The target was bacterial arsenate reductase, an enzyme that reduces arsenate to arsenite. The site was a mostly helical surface where stretches from near the two ends of the chain came together, and the binder was a nanobody.

Target sequence: MKATIWHNPKCGTSRKTLAILEETPGVEVEVVEYLKTPPSAEKLAQLYKDAGITPQAGLRTRGTDAIERGLPEASDADVLAAMSAEPILIERPLVETDKGVRLCRPQEKVAEIL

Starting nanobody: EVQLVESGGGLVQPGGSLRLSCAASGFLIHIFGMSWVRQAPGKGLEWIGRISVLEPPEYNPSLESLVTISRDNSKNTLYLQMNSLRAEDTATYYCARLDLDGSSGPEDPYYWGQGTTVTVSS

A model of the two together, with the target as the first chain:
């Protein structure tokens, strides 16, 4: 089973989720450091659709200017474009497997797609 | 279905040691926070400690020198090692999987085993 994680090494939840994936037998882990390699707005739209959440639910509000910019009230397209341009706005970690997508916050949510 | 089955209880002499096991099924033990609690006859639940991913085990300070929590992911099994056992350590011992809400609160575990009984007596 292939698992892709959009990872921030400075985030405790992201590190815990990666450790879970690496300890799970039969999982091949692809790590994307999304701050260095930002996902496109199109990829983000697919991830949030498959996770069953809105792009606004994927905003990192703590430690960013998302609220000051009105992003929680903006359109899906505006939120996705802002995230792709400024990936610090993306809440982490997102994980994709052939069983679905989850925003693994808390890290235990990854169990739903393994 | 999620199941937790404790074993390894029995009669042990004061000063002895015992290792309890908790076999998990229906989930992978390395994903979740896991804890041990006990209940002495006629008393309330007492938290022993917990283990979670990438964090050192956390223990009840009154028991810290006597117990060690560990896990074997290949056997999907949680362990409680107990040393220097005393009569007051007589109890039913339960393992628990902690809730997904991120509380890490050991007092309100979502899933429990049926328990294994330890009796410390000469």
């Amino acid at each position: 089973m292939k698992a892709t994680i959009w990872h921030n090494p400075k985030c405790g939840t992201s590190r815990k989720t990666l450790a879970i994936l690496e300890e799970t037998p039969g999982v091949e882990v692809e790590v994307v450091e999304y701050l260095k390699t930002p996902p496109s707005a199109e990829k983000l739209a697919q991830l949030y659709k498959d996770a069953g959440i809105t792009p606004q639910a994927g905003l990192r509000t703590r430690g960013t200017d998302a609220i000051e910019r009105g992003l929680p009230e903006a359109s899906d397209a505006d939120v996705l474009a802002a995230m792709s341009a400024e990936p610090i706005l993306i809440e982490r970690p997102l994980v994709e497997t052939d069983k679905g997508v989850r925003l693994c916050r808390p890290q235990e949510k990854v169990a739903e797609i393994l | 279905e999620v199941q937790l089955v404790e074993s390894g209880g029995g009669l042990v002499q004061p000063g002895g040691s015992l290792r309890l096991s908790c076999a998990a099924s229906g989930f992978l033990i390395h994903i979740f926070g896991m804890s041990w609690v006990r209940q002495a006859p006629g008393k309330g639940l007492e938290w022993i400690g917990r283990i979670s991913v990438l964090e050192p085990p956390e223990y009840n300070p009154s028991l810290e020198s006597l117990v060690t929590i560990s896990r074997d992911n290949s056997k999907n099994t949680l362990y409680l090692q107990m040393n220097s056992l005393r009569a007051e350590d007589t109890a039913t011992y339960y393992c628990a999987r902690l809730d997904l809400d991120g509380s890490s609160g050991p007092e309100d575990p979502y899933y429990w085993g049926q328990g294994t009984t330890v009796t410390v007596s000469s």

Every structure, gain, loss and tie described here was a computed estimate, not a measurement. Numbering is sequential along each chain and follows no antibody scheme.

In the starting model, CDR1 residue His30 lay against target Ile20, Glu23 and Thr24, hydrogen bonding to Thr24 and the Ile20 backbone. Binder Ile31 and Phe32 covered target Glu108 and Ala111, with Ile31 also reaching Ile20. In CDR2, Val53, Leu54 and Glu55 gathered around target Lys16, while CDR3 residue Leu100 rested on target Glu108. This design was the first reference, meaning the best so far, on which each step was built and judged. All mutations were in the binder.

Step 1, p.Gly33Ala + p.Leu54Gly + p.Leu100Tyr: a worse predicted binder. Gly33 had grazed target Glu108, Leu100 had leaned on it, and Leu54 had covered target Arg15, Lys16 and Ala19. The variant could not be placed reliably, and no single mutation could be blamed.

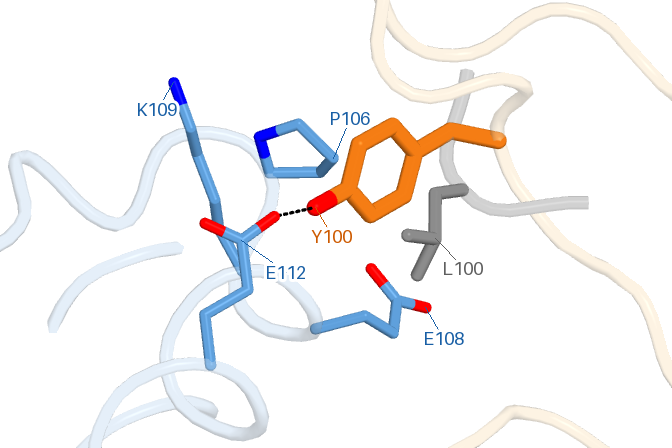
The p.Leu100Tyr mutation, with the old side chain gray, the new one orange, and target Pro106, Glu108, Lys109 and Glu112 blue. Here and below, any dashes link polar atoms that lie close in one sampled model; some don't hold up in repeat predictions, and the text doesn't count them.

Step 2 was the p.Gly33His variant, and the computed verdict was an impaired binder. Glycine had only brushed target Glu108, and the histidine variant had no dependable binding geometry. This position may have had little room for a side chain.

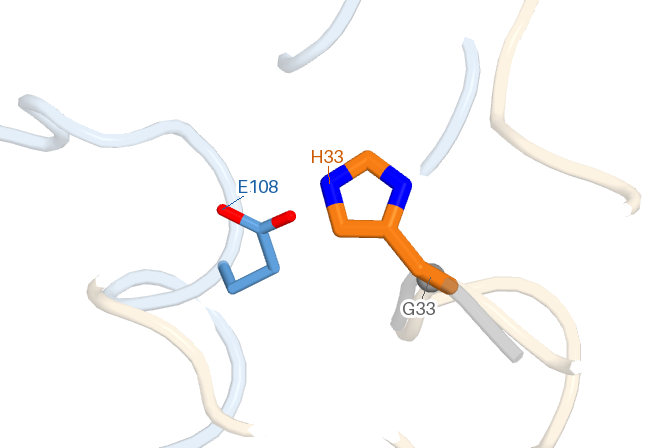
The p.Gly33His mutation beside target Glu108.

In step 3, the predicted outcome of p.Leu54Gly + p.Gly102Asp + p.Glu107Tyr for target engagement was a loss. Of the original residues, only Leu54 had held steady contacts, with target Arg15, Lys16 and Ala19. Removing that hydrophobic cover was a plausible cause, but the mutations came together and the variant's placement was uncertain.

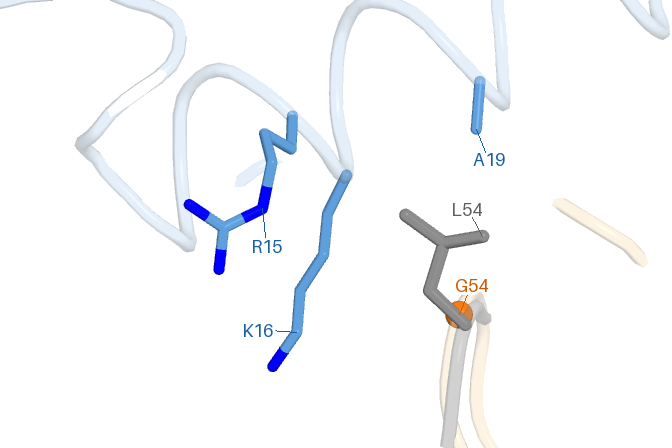
The p.Leu54Gly mutation, laid onto the earlier pose, with target Arg15, Lys16 and Ala19.

Benchmarked against the reference, p.Glu107Tyr in step 4 of the series would have overlapped the preceding set; the mutation made at step 4 was instead p.Phe32Met, which ranked lower for predicted binding. The phenyl ring had rested on target Glu108 and Ala111, whereas methionine gave no trustworthy model of the complex. A flexible chain was probably a poor substitute for a broad, rigid face.

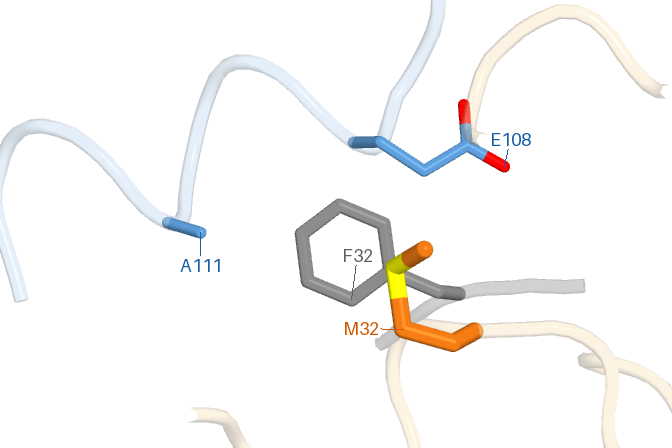
The p.Phe32Met mutation with target Glu108 and Ala111.

Step 5, variant p.Glu107Tyr, gave a predicted affinity gain and became the reference. Neither side chain touched the target consistently, so the contacts did not explain the gain. The result did suggest that the loss in step 3 had involved the other mutations there.

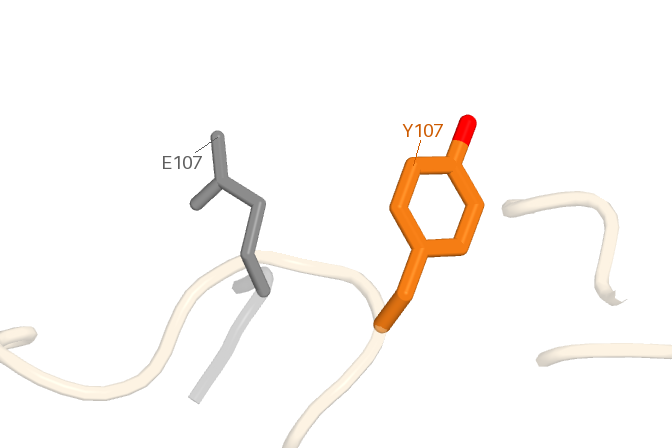
The p.Glu107Tyr mutation, with no target residue near enough to draw.

Step 6, p.Val53Gln: a far worse predicted binder. Valine had nestled against target Lys16 and Ile20, and the glutamine variant found no convincing pose. A longer, polar side chain likely suited this nonpolar contact poorly, since burying an amide without hydrogen bond partners is costly.

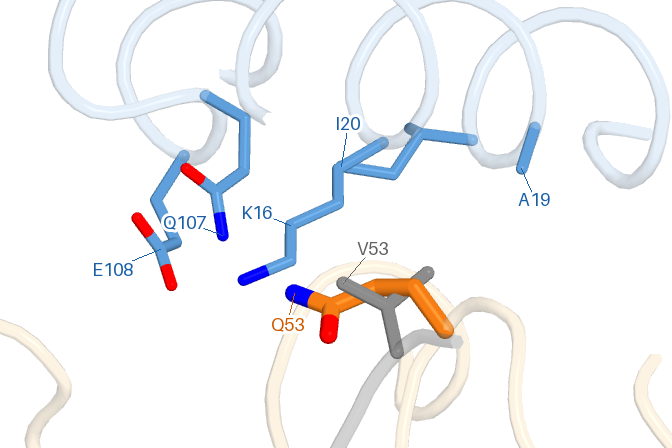
The p.Val53Gln mutation among target Lys16, Ala19, Ile20, Gln107 and Glu108.

Step 7 was the p.Asp108Tyr variant, and the computed verdict was a greatly improved binder. Binder position 108 made no lasting target contact before or after, but the contacts of its loop changed. Leu100 moved from target Glu108 to target Pro106, and binder Tyr107 now lay against target Glu108 and hydrogen bonded to it. The benefit therefore seemed indirect, perhaps through a reshaped CDR3. This variant became the reference.

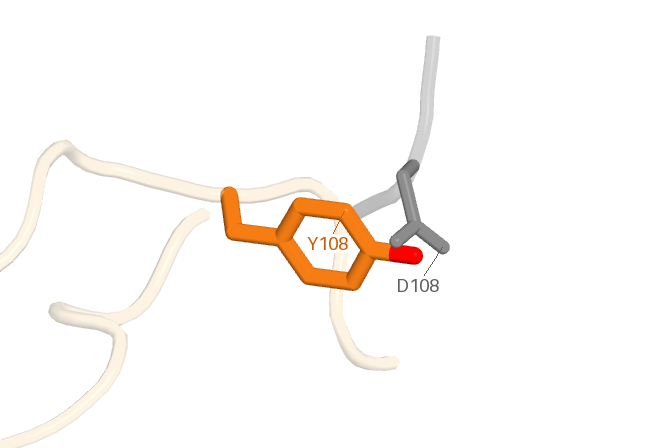
The p.Asp108Tyr mutation, with the old binder laid onto the new pose and no target residue in drawing range.

In step 8, the predicted outcome of p.Ile31His was a large loss. Isoleucine had bridged both stretches of the site, touching target Ile20, Glu108 and Ala111. With histidine the complex could not be modelled confidently, suggesting that a flat, polar ring fitted this junction badly.

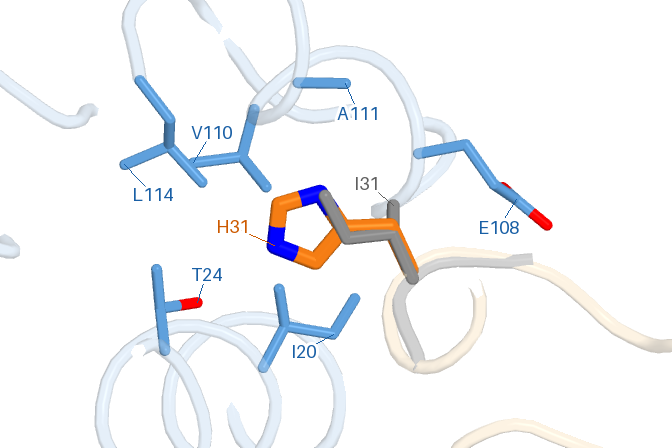
The p.Ile31His mutation, laid onto the earlier pose, with target residues including Ile20, Glu108 and Ala111.

Compared with the reference, the p.Leu28Gln variant of step 9 ranked about equally for predicted binding and was not kept. Leucine had skimmed target Thr24, and glutamine skimmed Thr24 and Pro25. This peripheral position appeared to tolerate either chemistry.

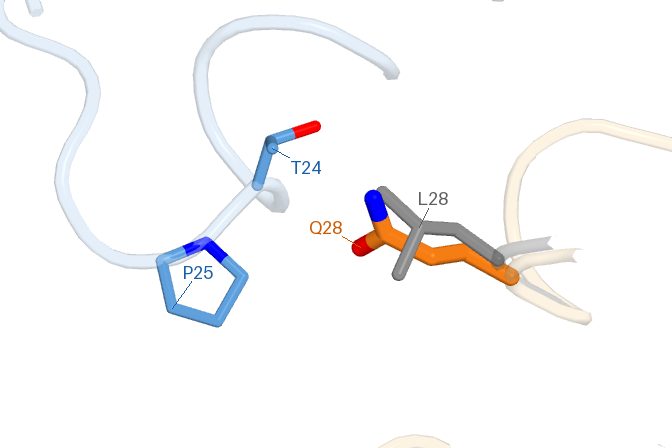
The p.Leu28Gln mutation near target Thr24 and Pro25.

Step 10, variant p.Ile31Leu, gave a large predicted affinity loss. The packing against target Ile20, Glu108 and Ala111 gave way to an uncertain pose. Leucine matches isoleucine in size and is similarly hydrophobic, but branches one carbon farther from the backbone. Together with the histidine result, this implied that position 31 depended on shape, and that hydrophobicity alone was insufficient.

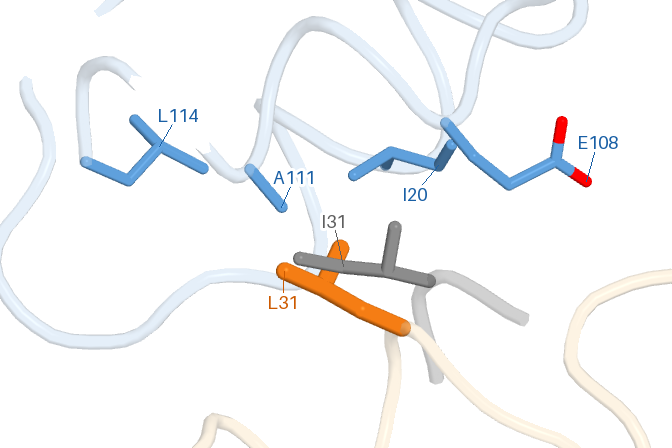
The p.Ile31Leu mutation with target Ile20, Glu108, Ala111 and Leu114.

Step 11, p.Glu58Gln + p.Leu100Tyr + p.Pro106Gly: a better predicted binder, and the new reference. Tyr100 sat on target Pro106 as leucine had, while binder positions 58 and 106 remained without stable target contacts. Aromatic rings often stack well on proline, and glycine may have relaxed the loop, but the contributions could not be separated.

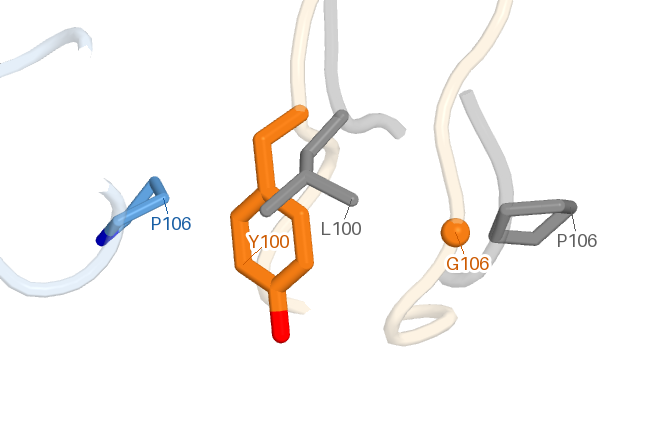
The binder mutations p.Leu100Tyr + p.Pro106Gly with target Pro106.

Step 12 was the p.Pro57Ile variant, and the computed verdict was a roughly equivalent binder. Neither residue engaged the target steadily, consistent with a CDR2 position outside the interface. The reference was unchanged.

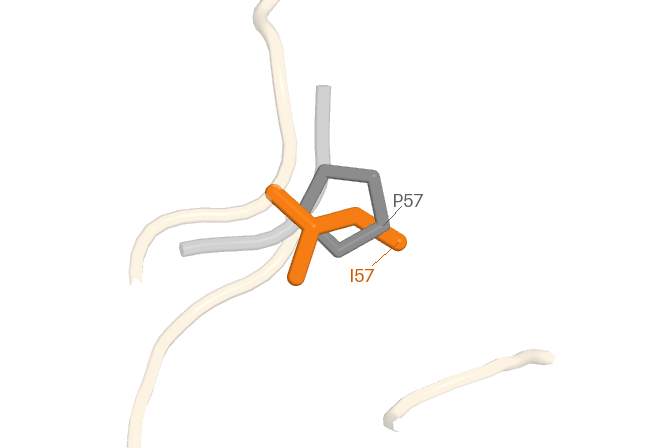
The p.Pro57Ile mutation, with no target residue close enough to show.

In step 13, the predicted outcome of p.Glu55Arg + p.Tyr100Arg + p.Tyr107Gln was a large loss. The salt bridge from Glu55 to target Lys16 disappeared, as did the contacts of Tyr100 with target Pro106 and of Tyr107 with target Glu108. None of the replacements held on to the target.

The pose also shifted, separating binder Phe32 from target Ala111 and binder Val53 from target Ile20. Binder Arg71 formed a salt bridge with target Glu23, and binder Asp101 paired with target Lys16 and hydrogen bonded to target Gln107. These new polar links apparently did not compensate, although the loss could not be assigned to one mutation.

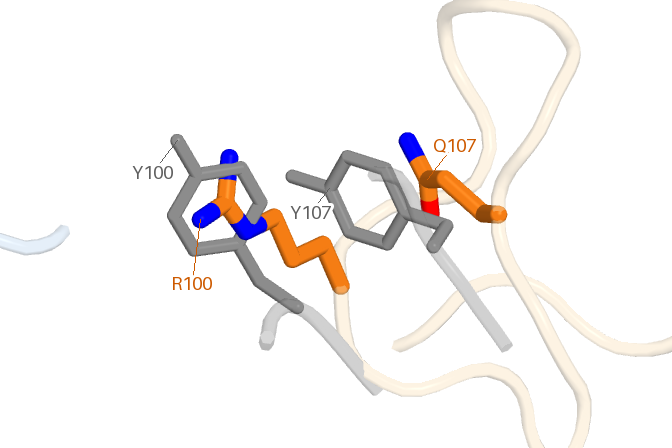
The p.Tyr100Arg + p.Tyr107Gln mutations, with the old binder laid onto the new pose and no target residue near enough to draw.

Benchmarked against the reference, the p.Gly102Glu + p.Tyr110Ala variant of step 14 ranked higher for predicted binding, and both mutations were carried forward. Where glycine had made no regular contact, Glu102 formed a salt bridge with target Lys109. Binder position 110 had no steady partner in either form. The new charge pair was the likelier explanation, though this step did not isolate it.

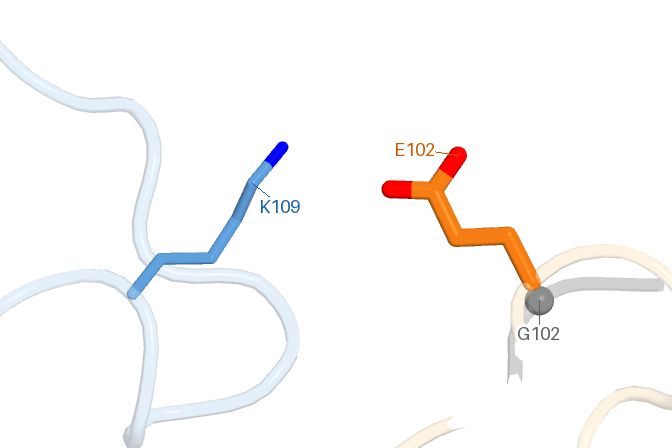
The p.Gly102Glu mutation with target Lys109.

Step 15, variant p.Leu54Gly + p.Glu102Tyr, gave a large predicted affinity loss. Gly54 gave up the packing on target Arg15, Lys16 and Ala19, while Tyr102 traded the salt bridge to target Lys109 for contact with target Pro106. Either change could have contributed. Every variant containing p.Leu54Gly had ranked lower, but always alongside other mutations.

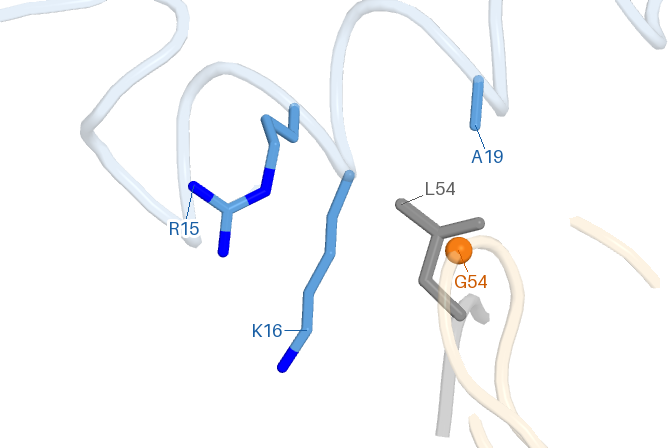
The p.Leu54Gly mutation with target Arg15, Lys16 and Ala19.

Step 16, p.Glu102Leu: a worse predicted binder. The salt bridge to target Lys109 was lost, and leucine established no contact in its place. This single mutation supported the inference that the carboxylate at position 102 was useful in its own right.

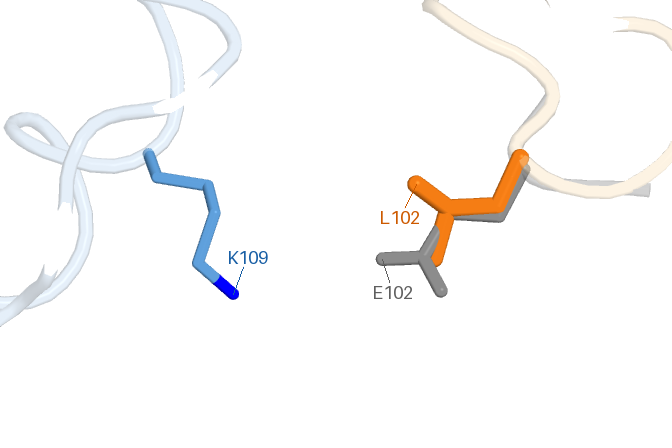
The p.Glu102Leu mutation with target Lys109.

Step 17 was the p.His30Lys variant, and the computed verdict was a severely impaired binder. Histidine had fitted against target Ile20, Glu23 and Thr24, with hydrogen bonds to Thr24 and the Ile20 backbone. The lysine variant had no reliable placement. Its flexible chain probably could not reproduce the ring's packing and directed hydrogen bonds, even with the opposite charge of target Glu23 nearby.

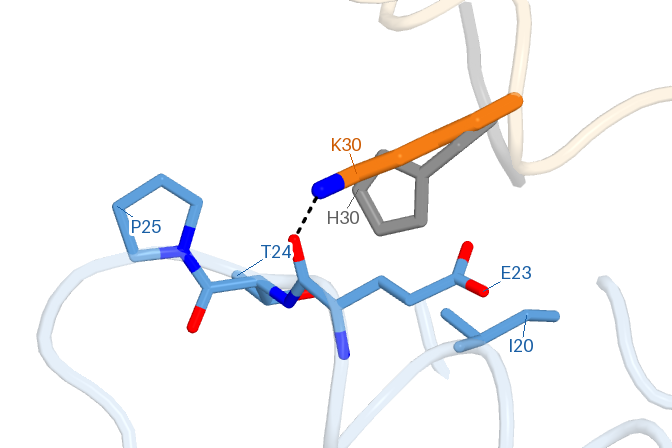
The p.His30Lys mutation with target Ile20, Glu23, Thr24 and Pro25.

The best design overall was the reference from step 14, which ranked far above the start for predicted binding and had a confidently modelled interface. It carried p.Glu58Gln + p.Leu100Tyr + p.Gly102Glu + p.Pro106Gly + p.Glu107Tyr + p.Asp108Tyr + p.Tyr110Ala. Its model retained the main CDR1 and CDR2 contacts and also showed a hydrogen bond from framework Asn73 to target Glu23.

Final nanobody: EVQLVESGGGLVQPGGSLRLSCAASGFLIHIFGMSWVRQAPGKGLEWIGRISVLEPPQYNPSLESLVTISRDNSKNTLYLQMNSLRAEDTATYYCARLDYDESSGGYYPAYWGQGTTVTVSS

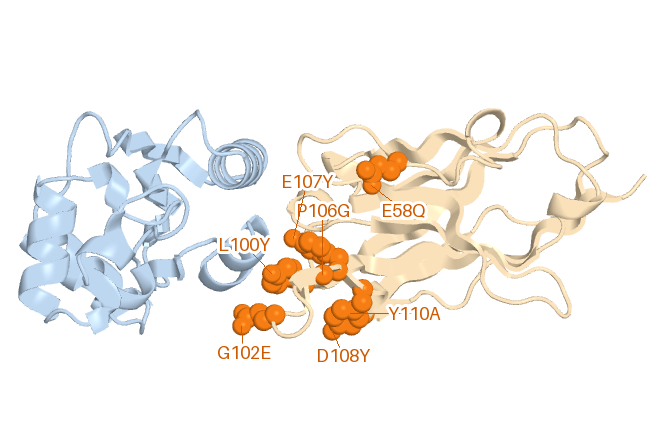
The final complex, with the target pale blue, the binder pale orange and the side chains differing from the start as orange spheres.

Against this target, the predictions favored a closely fitted CDR1: histidine at binder position 30 for hydrogen bonding near target Thr24, isoleucine at 31 between target Ile20 and Ala111, and an aromatic ring at 32. In CDR2 they favored a compact hydrophobic residue at 53 and, on the evidence of combined mutations only, leucine at 54 and an acid at 55 beside target Lys16. In CDR3 they favored glutamate at 102 facing target Lys109, tyrosine at 107 against target Glu108, and tyrosine at 108 in an apparently supporting role. Tyrosine at 100, on target Pro106, belonged to a favorable combination.

The predictions disfavored lysine at binder position 30, even a conservative swap at 31, methionine at 32, bulk at 33 and glutamine at 53, as well as variants that broke the salt bridges to the target lysines. The mutations at positions 28 and 57 made little predicted difference.